Point mutations in a nanobody directed at a DUF3846 domain-containing protein

The target is a DUF3846 domain-containing protein: MSLVLRVDTDGGTTLMPWPGDQLQRGLLIRAGVGGPADPGIYHRRAVLHVHGNGQAERLPLNLSAWVLASVWRGFELPYGLYGTVMVTGPQSEALDADLVAEVQAVCEAVAEVRAEWQDRPPVGENAARAELLATGRHARDALRAATA

The starting nanobody, numbered sequentially along its chain, is: QVQLQESGGGLVQAGGSLRLSCTTSGFLSRIYIMSWFRQAPGEEREFVGEIALRDGTTRYADSVKGRFTISRDNAKNTFYLQMNSLKTEDTAVYYCARRLNFRGGPGDTRYHRPWGQGTQVTVSS

Computed backbone of the complex, before any changes:
């Protein structure tokens, strides 16, 4: 089944069946991000579609997407990602199954750590970002270790 | 959000056996460890054992080693605690919970969420 992912600002992910029609794919991307979409490329087999004016429109930070982008590029993304993010393959193709699993693992782990912060808040924004980045790397590594 | 539900508790004679089930509401990623804990009245939750979803590796508290076994049914999103040679000191409410396999360790309740609602096991002499 051809799938893409929507990553919400609270860290939730939604698997979406991906139609064959390229016009419908474009409409679904715009509907998912809630406006014009800009591509962010942080992995050779994936595109993060992000609201083109999200910061200016005061959309909330998408920390899960930010962690995913940072982990995929190999070092911290020096800017924020805002609003709902759609994750597809290149040229609006479906996302490969191994990357679907990776997006889900990173987003779930980030959400778990953010939930822990209710009881153990980070000492500041730099510590919070460092912890989330480490979390994303660990989630990706933990996913790979079970492959025979 | 994943929900956990324990079942299979009840009254059993010392020396008897009982199998508890923990059913999940959805698919669980391989990055999780599923754990069993128990709590007797007036006591803190005590680690019983865990199973890693990544590779099926299990660990047990010393008090239950050789008597209790954790397994999973991949087809049913269900985890089991088989309890054999039950003793009166095994009487407790039994809980399942999950943790990320890279955060905390066995028995570290701070890193376990969510928790099931519990199932009572009573072992009579």
């Amino acid at each position: 089944m051809s799938l893409v992912l929507r990553v919400d600002t609270d860290g939730g992910t939604t698997l979406m069946p991906w139609p064959g029609d390229q016009l419908q794919r474009g409409l679904l991307i715009r509907a998912g991000v809630g406006g014009p979409a800009d591509p962010g490329i942080y992995h050779r087999r994936a595109v993060l579609h992000v609201h083109g004016n999200g910061q200016a429109e005061r959309l909330p930070l998408n920390l899960s997407a930010w962690v995913l982008a940072s982990v995929w590029r190999g070092f911290e993304l020096p800017y924020g990602l805002y609003g709902t993010v759609m994750v597809t393959g290149p040229q609006s193709e479906a996302l490969d199954a191994d990357l679907v699993a990776e997006v889900q693992a990173v987003c779930e782990a980030v959400a778990e750590v953010r939930a822990e912060w209710q009881d153990r808040p980070p000492v500041g924004e730099n510590a919070a970002r460092a912890e989330l980045l480490a979390t994303g790397r660990h989630a990706r590594d933990a996913l790979r270790a079970a492959t025979a | 959000q994943v929900q956990l539900q324990e079942s299979g508790g009840g009254l059993v004679q010392a020396g008897g056996s009982l199998r508890l089930s923990c059913t999940t509401s959805g698919f669980l990623s391989r990055i999780y460890i599923m754990s069993w804990f128990r709590q007797a009245p007036g006591e803190e939750r005590e680690f019983v054992g865990e199973i890693a979803l990544r590779d099926g590796t299990t660990r047990y508290a010393d008090s239950v080693k050789g008597r209790f076994t954790i397994s999973r049914d991949n087809a049913k999103n269900t985890f089991y605690l088989q309890m054999n040679s039950l003793k009166t000191e095994d009487t407790a409410v039994y809980y399942c919970a999950r943790r990320l396999n890279f955060r905390g360790g066995p028995g570290d309740t701070r890193y376990h969420r969510p928790w099931g609602q519990g199932t009572q096991v009573t072992v009579s002499s």

All structures and binding effects described here are computed, not measured.

1. Against the starting design, the initial incumbent, R98L is predicted to bind more weakly. In the binder's CDR3, R98 forms a salt bridge with E112 on a target helix. Leucine cannot pair with a carboxylate, which plausibly explains the loss, although the variant cannot be placed reliably on the target. R98 stays.

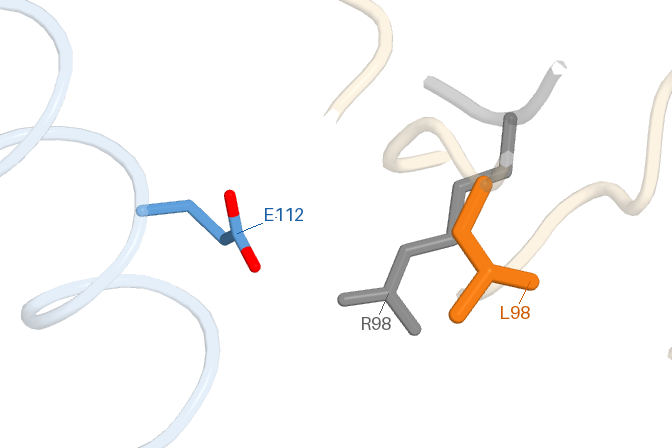
R98L is shown beside target E112, with the old side chain in gray, the new one in orange and the target in blue. Each close-up shows one of several predicted models, with close polar atoms joined by dashes; the text follows the consensus of the predictions, so the two can differ.

2. With Y32R, the predicted affinity for the target falls sharply. Y32, in CDR1, hydrogen bonds to target E108 and E112 and rests against the latter. Arginine might seem suited to these acidic neighbors, but no dependable binding geometry emerges, suggesting that charge cannot make up for a poor fit. Tyrosine remains in the incumbent.

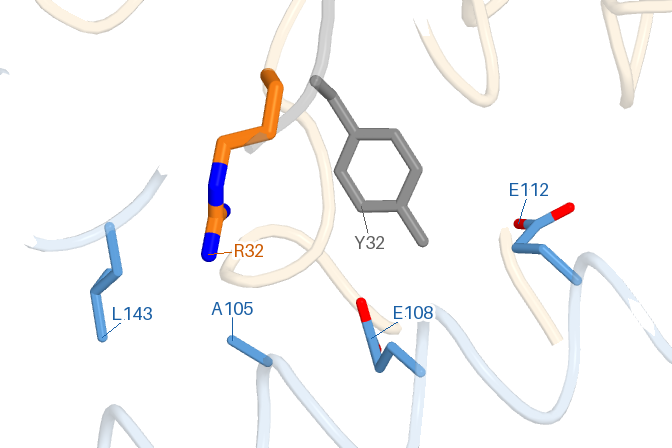
Y32R is superimposed on the earlier design's pose, near target A105, E108, E112 and L143.

3. The mutation modeled here is L100I, and it appears to impair binding. L100, in CDR3, lies against target A109 and E112, whereas the placement of the variant is uncertain. Isoleucine is similarly hydrophobic but branches closer to the backbone, so side-chain shape probably matters at this site. Leucine is retained.

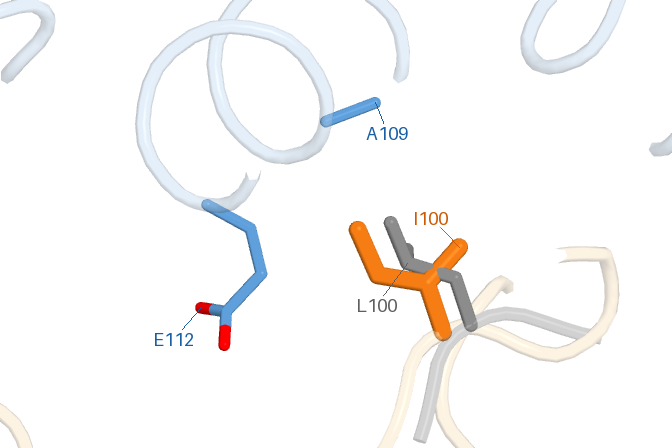
L100I is shown with target A109 and E112.

4. The Y32N variant is assessed next, and its computed binding is stronger than the incumbent's. Asparagine keeps the hydrogen bond to target E108 and gives up contact with E112. Target E108 also gains a hydrogen bond from binder S29 and a salt bridge from binder R98. Binder R30 shifts its packing from target A146 to L143, while binder R103 loses its packing on target V113 and its salt bridge to E131. A compact amide may let neighboring polar groups gather around E108. Y32N is carried forward.

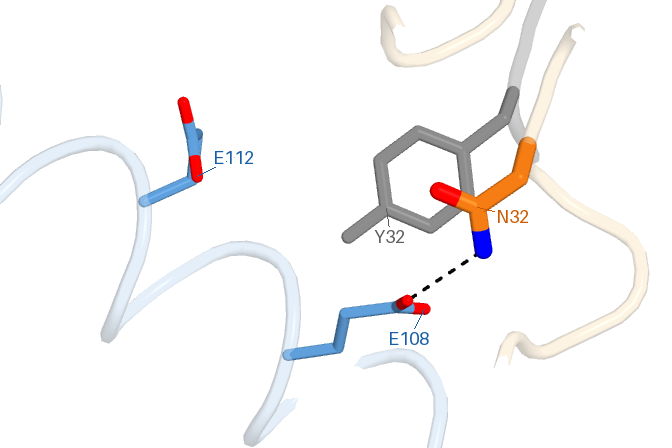
Y32N appears alongside target E108 and E112.

5. Relative to the incumbent, F102Q gives far weaker predicted binding. The F102 ring, in CDR3, sits against target A109, T135, H138 and A139. A flexible, polar glutamine is probably a poor substitute for a broad nonpolar face on this helical surface, and the modeled complex becomes unreliable. F102 is kept.

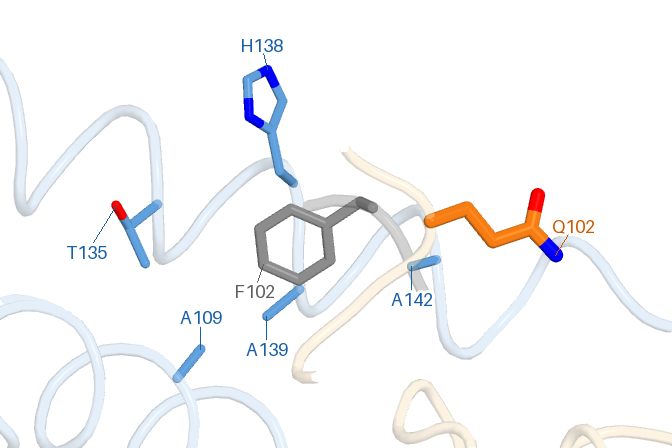
F102Q is overlaid on the earlier design's pose, among target A109, T135, H138, A139 and A142.

6. With R113Y, the binder's computed affinity drops steeply. In the incumbent, R113 of CDR3 leans on target E112 and A115 and forms salt bridges with E112 and D119. The contacts of tyrosine cannot be assigned with confidence, but removing a positive charge from this acidic stretch is a likely cause. The mutation is discarded.

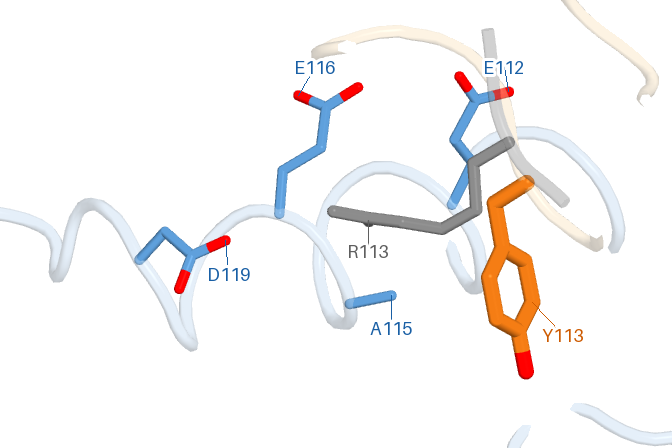
R113Y is shown with target E112, A115, E116 and D119.

7. When R30Q is modeled, it appears to leave binding essentially unaffected. R30, in CDR1, rests on target L143 and hydrogen bonds to its backbone, whereas glutamine only grazes that residue. These arginine contacts therefore seem to contribute little on balance. The incumbent keeps R30.

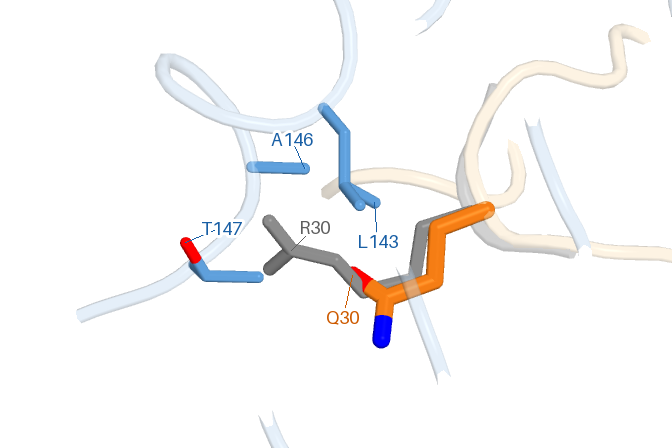
R30Q is drawn near target L143, A146 and T147.

8. For the I31K variant, predicted binding is far weaker than the incumbent's. I31, in CDR1, occupies a nonpolar patch formed by target A105, A142 and L143. Lysine would bring a charge onto that patch, presumably at a high cost in lost hydration, and no trustworthy arrangement of the complex is obtained. I31 remains.

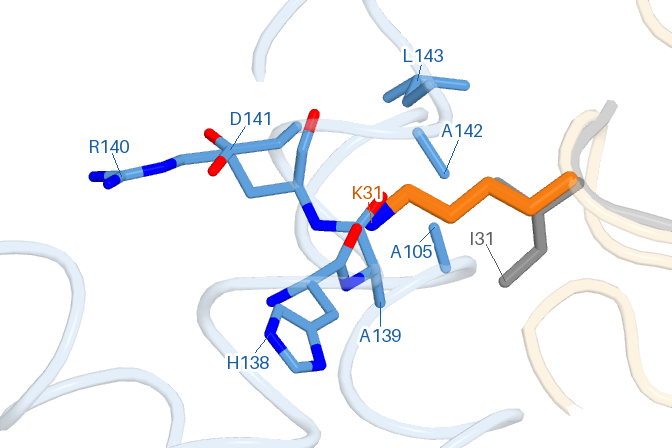
I31K is laid onto the earlier design's pose, with target residues including A105, A139, A142 and L143.

9. Compared with the incumbent, R113W is expected to bind much more weakly. Tryptophan offers ample surface but cannot reproduce the arginine's salt bridges to target E112 and D119, and its position is unresolved. Together with R113Y, this suggests that aromatic bulk cannot replace charge here. Arginine is again retained.

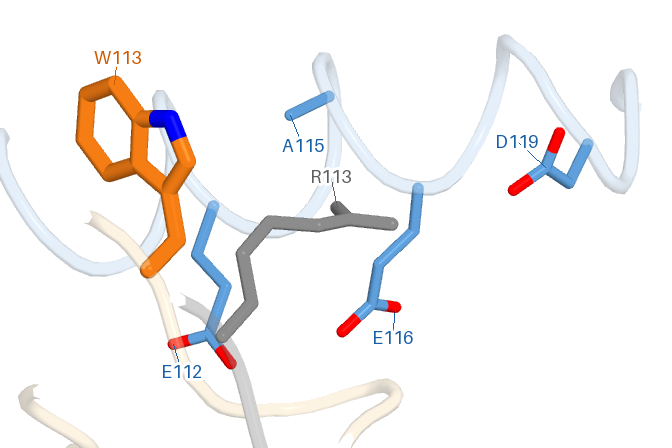
R113W appears with target E112, A115, E116 and D119.

10. With R54S, the modeled affinity rises. This CDR2 residue touches target A146 as either arginine or serine. Nearby, binder R30 gains a hydrogen bond to the backbone of target A146 and stops packing against L143. A small, neutral side chain may sit more easily against alanine than a long, charged one without a salt-bridge partner. R54S joins Y32N in the incumbent.

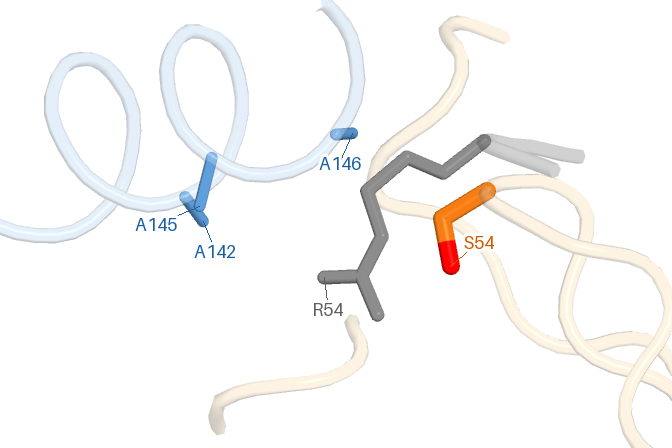
R54S is shown beside target A142, A145 and A146.

11. The change modeled in this case is N101V, and it appears to enhance binding. Both side chains at this CDR3 position merely brush target A142, and the only other difference is that binder F102 no longer packs against target A109. The contacts do not explain the gain. N101V is carried forward.

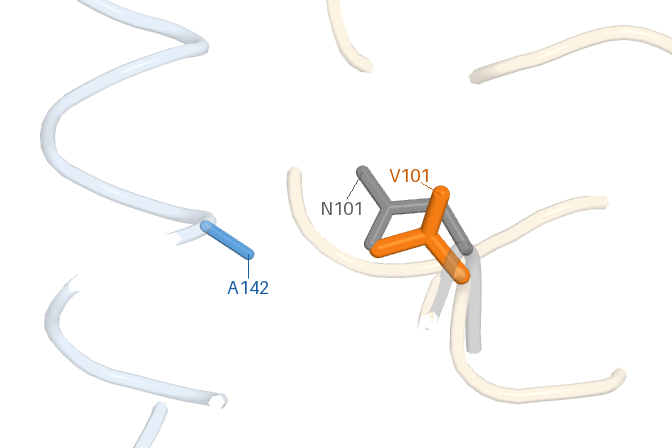
N101V is drawn next to target A142.

12. The F102L variant has computed binding far weaker than that of the incumbent. Binder F102 now covers target T135, H138 and A139, and with leucine the complex cannot be modeled convincingly. Since leucine preserves hydrophobicity yet fares badly, as glutamine does, the size and flatness of the ring probably matter. Phenylalanine stays.

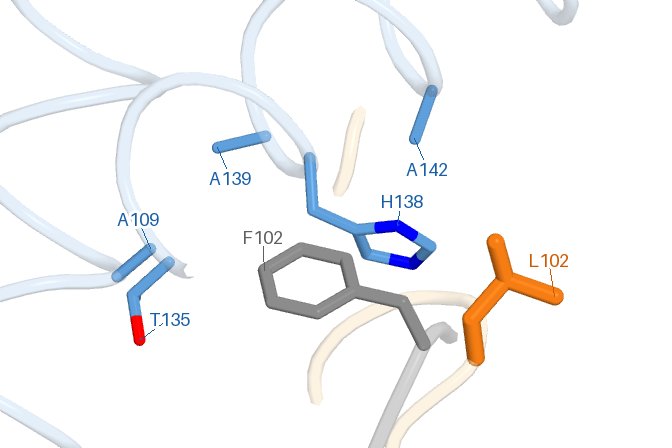
F102L is shown among target A109, T135, H138, A139 and A142.

13. Set against the incumbent, N32F is predicted to bind far more weakly. Phenylalanine lies against target E108 and E112, but the asparagine's hydrogen bond to E108 disappears, as does that from binder S29. Taken with the tyrosine and arginine results, this suggests that the site prefers a compact, neutral hydrogen-bond donor. N32 is kept.

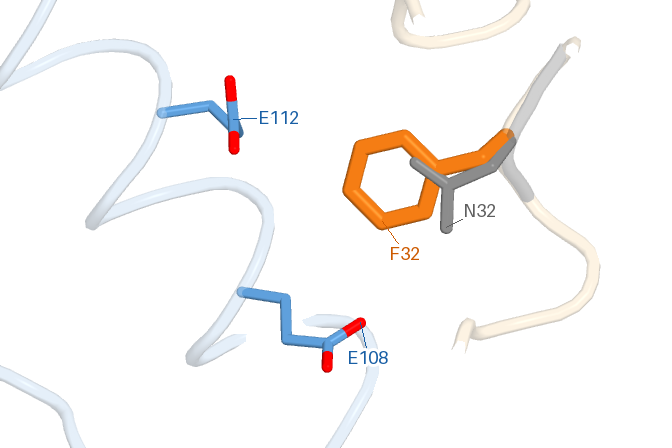
N32F appears beside target E108 and E112.

14. With I31L, the expected affinity falls. Leucine maintains contact with target A139, A142 and L143 but loses A105. Binder S29 also leaves A105, while target A146 loses its backbone hydrogen bond with binder R30 and its packing with binder S54. New contacts from binder L100 to target E108 and binder F102 to target A109 apparently do not compensate. Isoleucine's shape may seat CDR1 better, and it is retained.

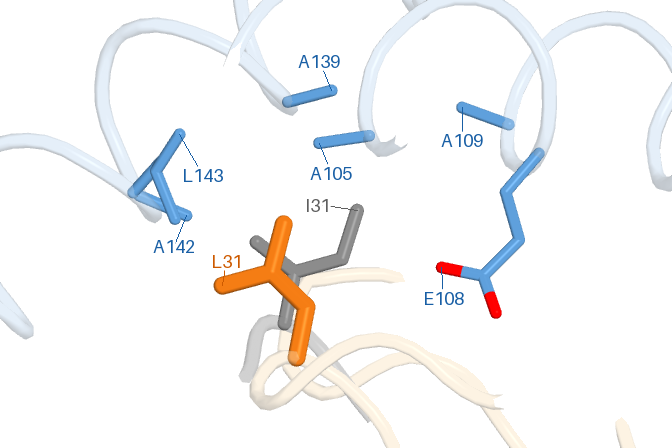
I31L is shown with target A105, E108, A109, A139, A142 and L143.

15. Modeling S29R indicates that it severely impairs binding. S29, in CDR1, rests on target A105 and hydrogen bonds to E108 through both backbone and side chain. Arginine instead lies against target Q104 and forms a salt bridge with E108, while binder F27 loses target Q104 and binder I31 loses target A139 and A142. The longer side chain seems to disturb the loop's packing more than the salt bridge can repay. Serine stays.

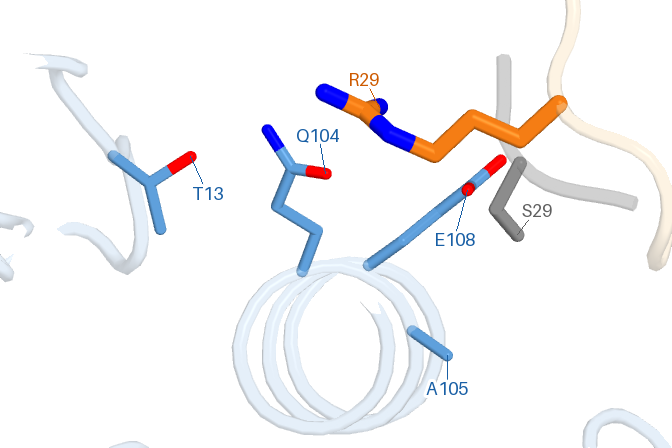
S29R is drawn with target T13, Q104, A105 and E108.

16. For the L100Y variant, predicted binding is much weaker than the incumbent's. Binder L100 fits against target A109 and E112, whereas the tyrosine variant has no well-defined placement. The larger ring may crowd the helix, consistent with the sensitivity to shape suggested by L100I. The mutation is not adopted.

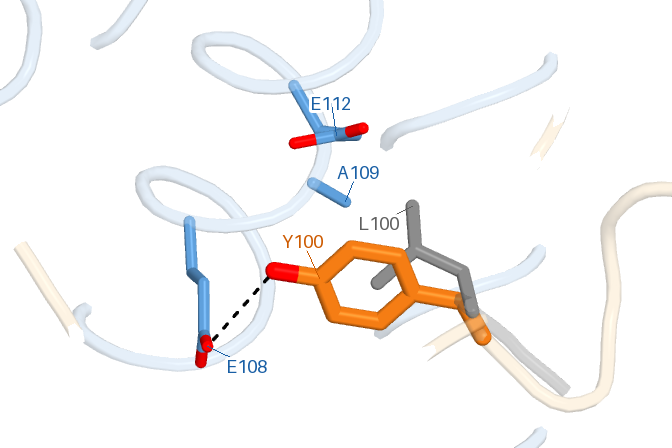
L100Y is shown near target E108, A109 and E112.

The best design overall is Y32N+R54S+N101V, which is predicted to bind far more strongly than the starting nanobody and has a confidently modeled interface. Its sequence is: QVQLQESGGGLVQAGGSLRLSCTTSGFLSRINIMSWFRQAPGEEREFVGEIALSDGTTRYADSVKGRFTISRDNAKNTFYLQMNSLKTEDTAVYYCARRLVFRGGPGDTRYHRPWGQGTQVTVSS

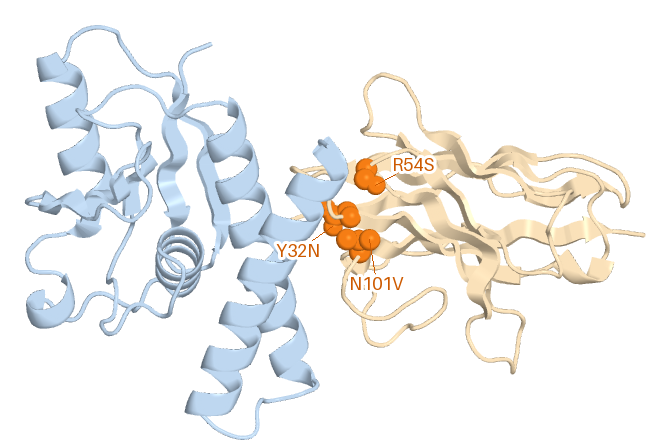
The whole final complex shows the target in pale blue and the binder in pale orange, with the side chains that differ from the start as orange spheres.

The predictions favor a binder that matches both the acidic and the nonpolar parts of this helical surface. On the acidic side, they favor small hydrogen-bond donors, binder S29 and N32, facing target E108. Arginines supply the salt bridges: binder R98 to target E108 and E112, and binder R113 to target E112. Binder R103 also pairs with target E116 and E131, although no variant tests its contribution.

For packing, the predictions favor closely fitting hydrophobic side chains: binder I31 on target A105, A139, A142 and L143, binder L100 on target A109 and E112, and the ring of binder F102 on target T135, H138 and A139. Serine is preferred to arginine at binder position 54 and valine to asparagine at 101, while position 30 accepts arginine or glutamine. The binder changes to avoid, on this computed evidence, are loss of charge at 98 or 113, bulky residues at 29 or 32, and replacements at 31, 100 or 102, where even conservative substitutions weaken predicted binding.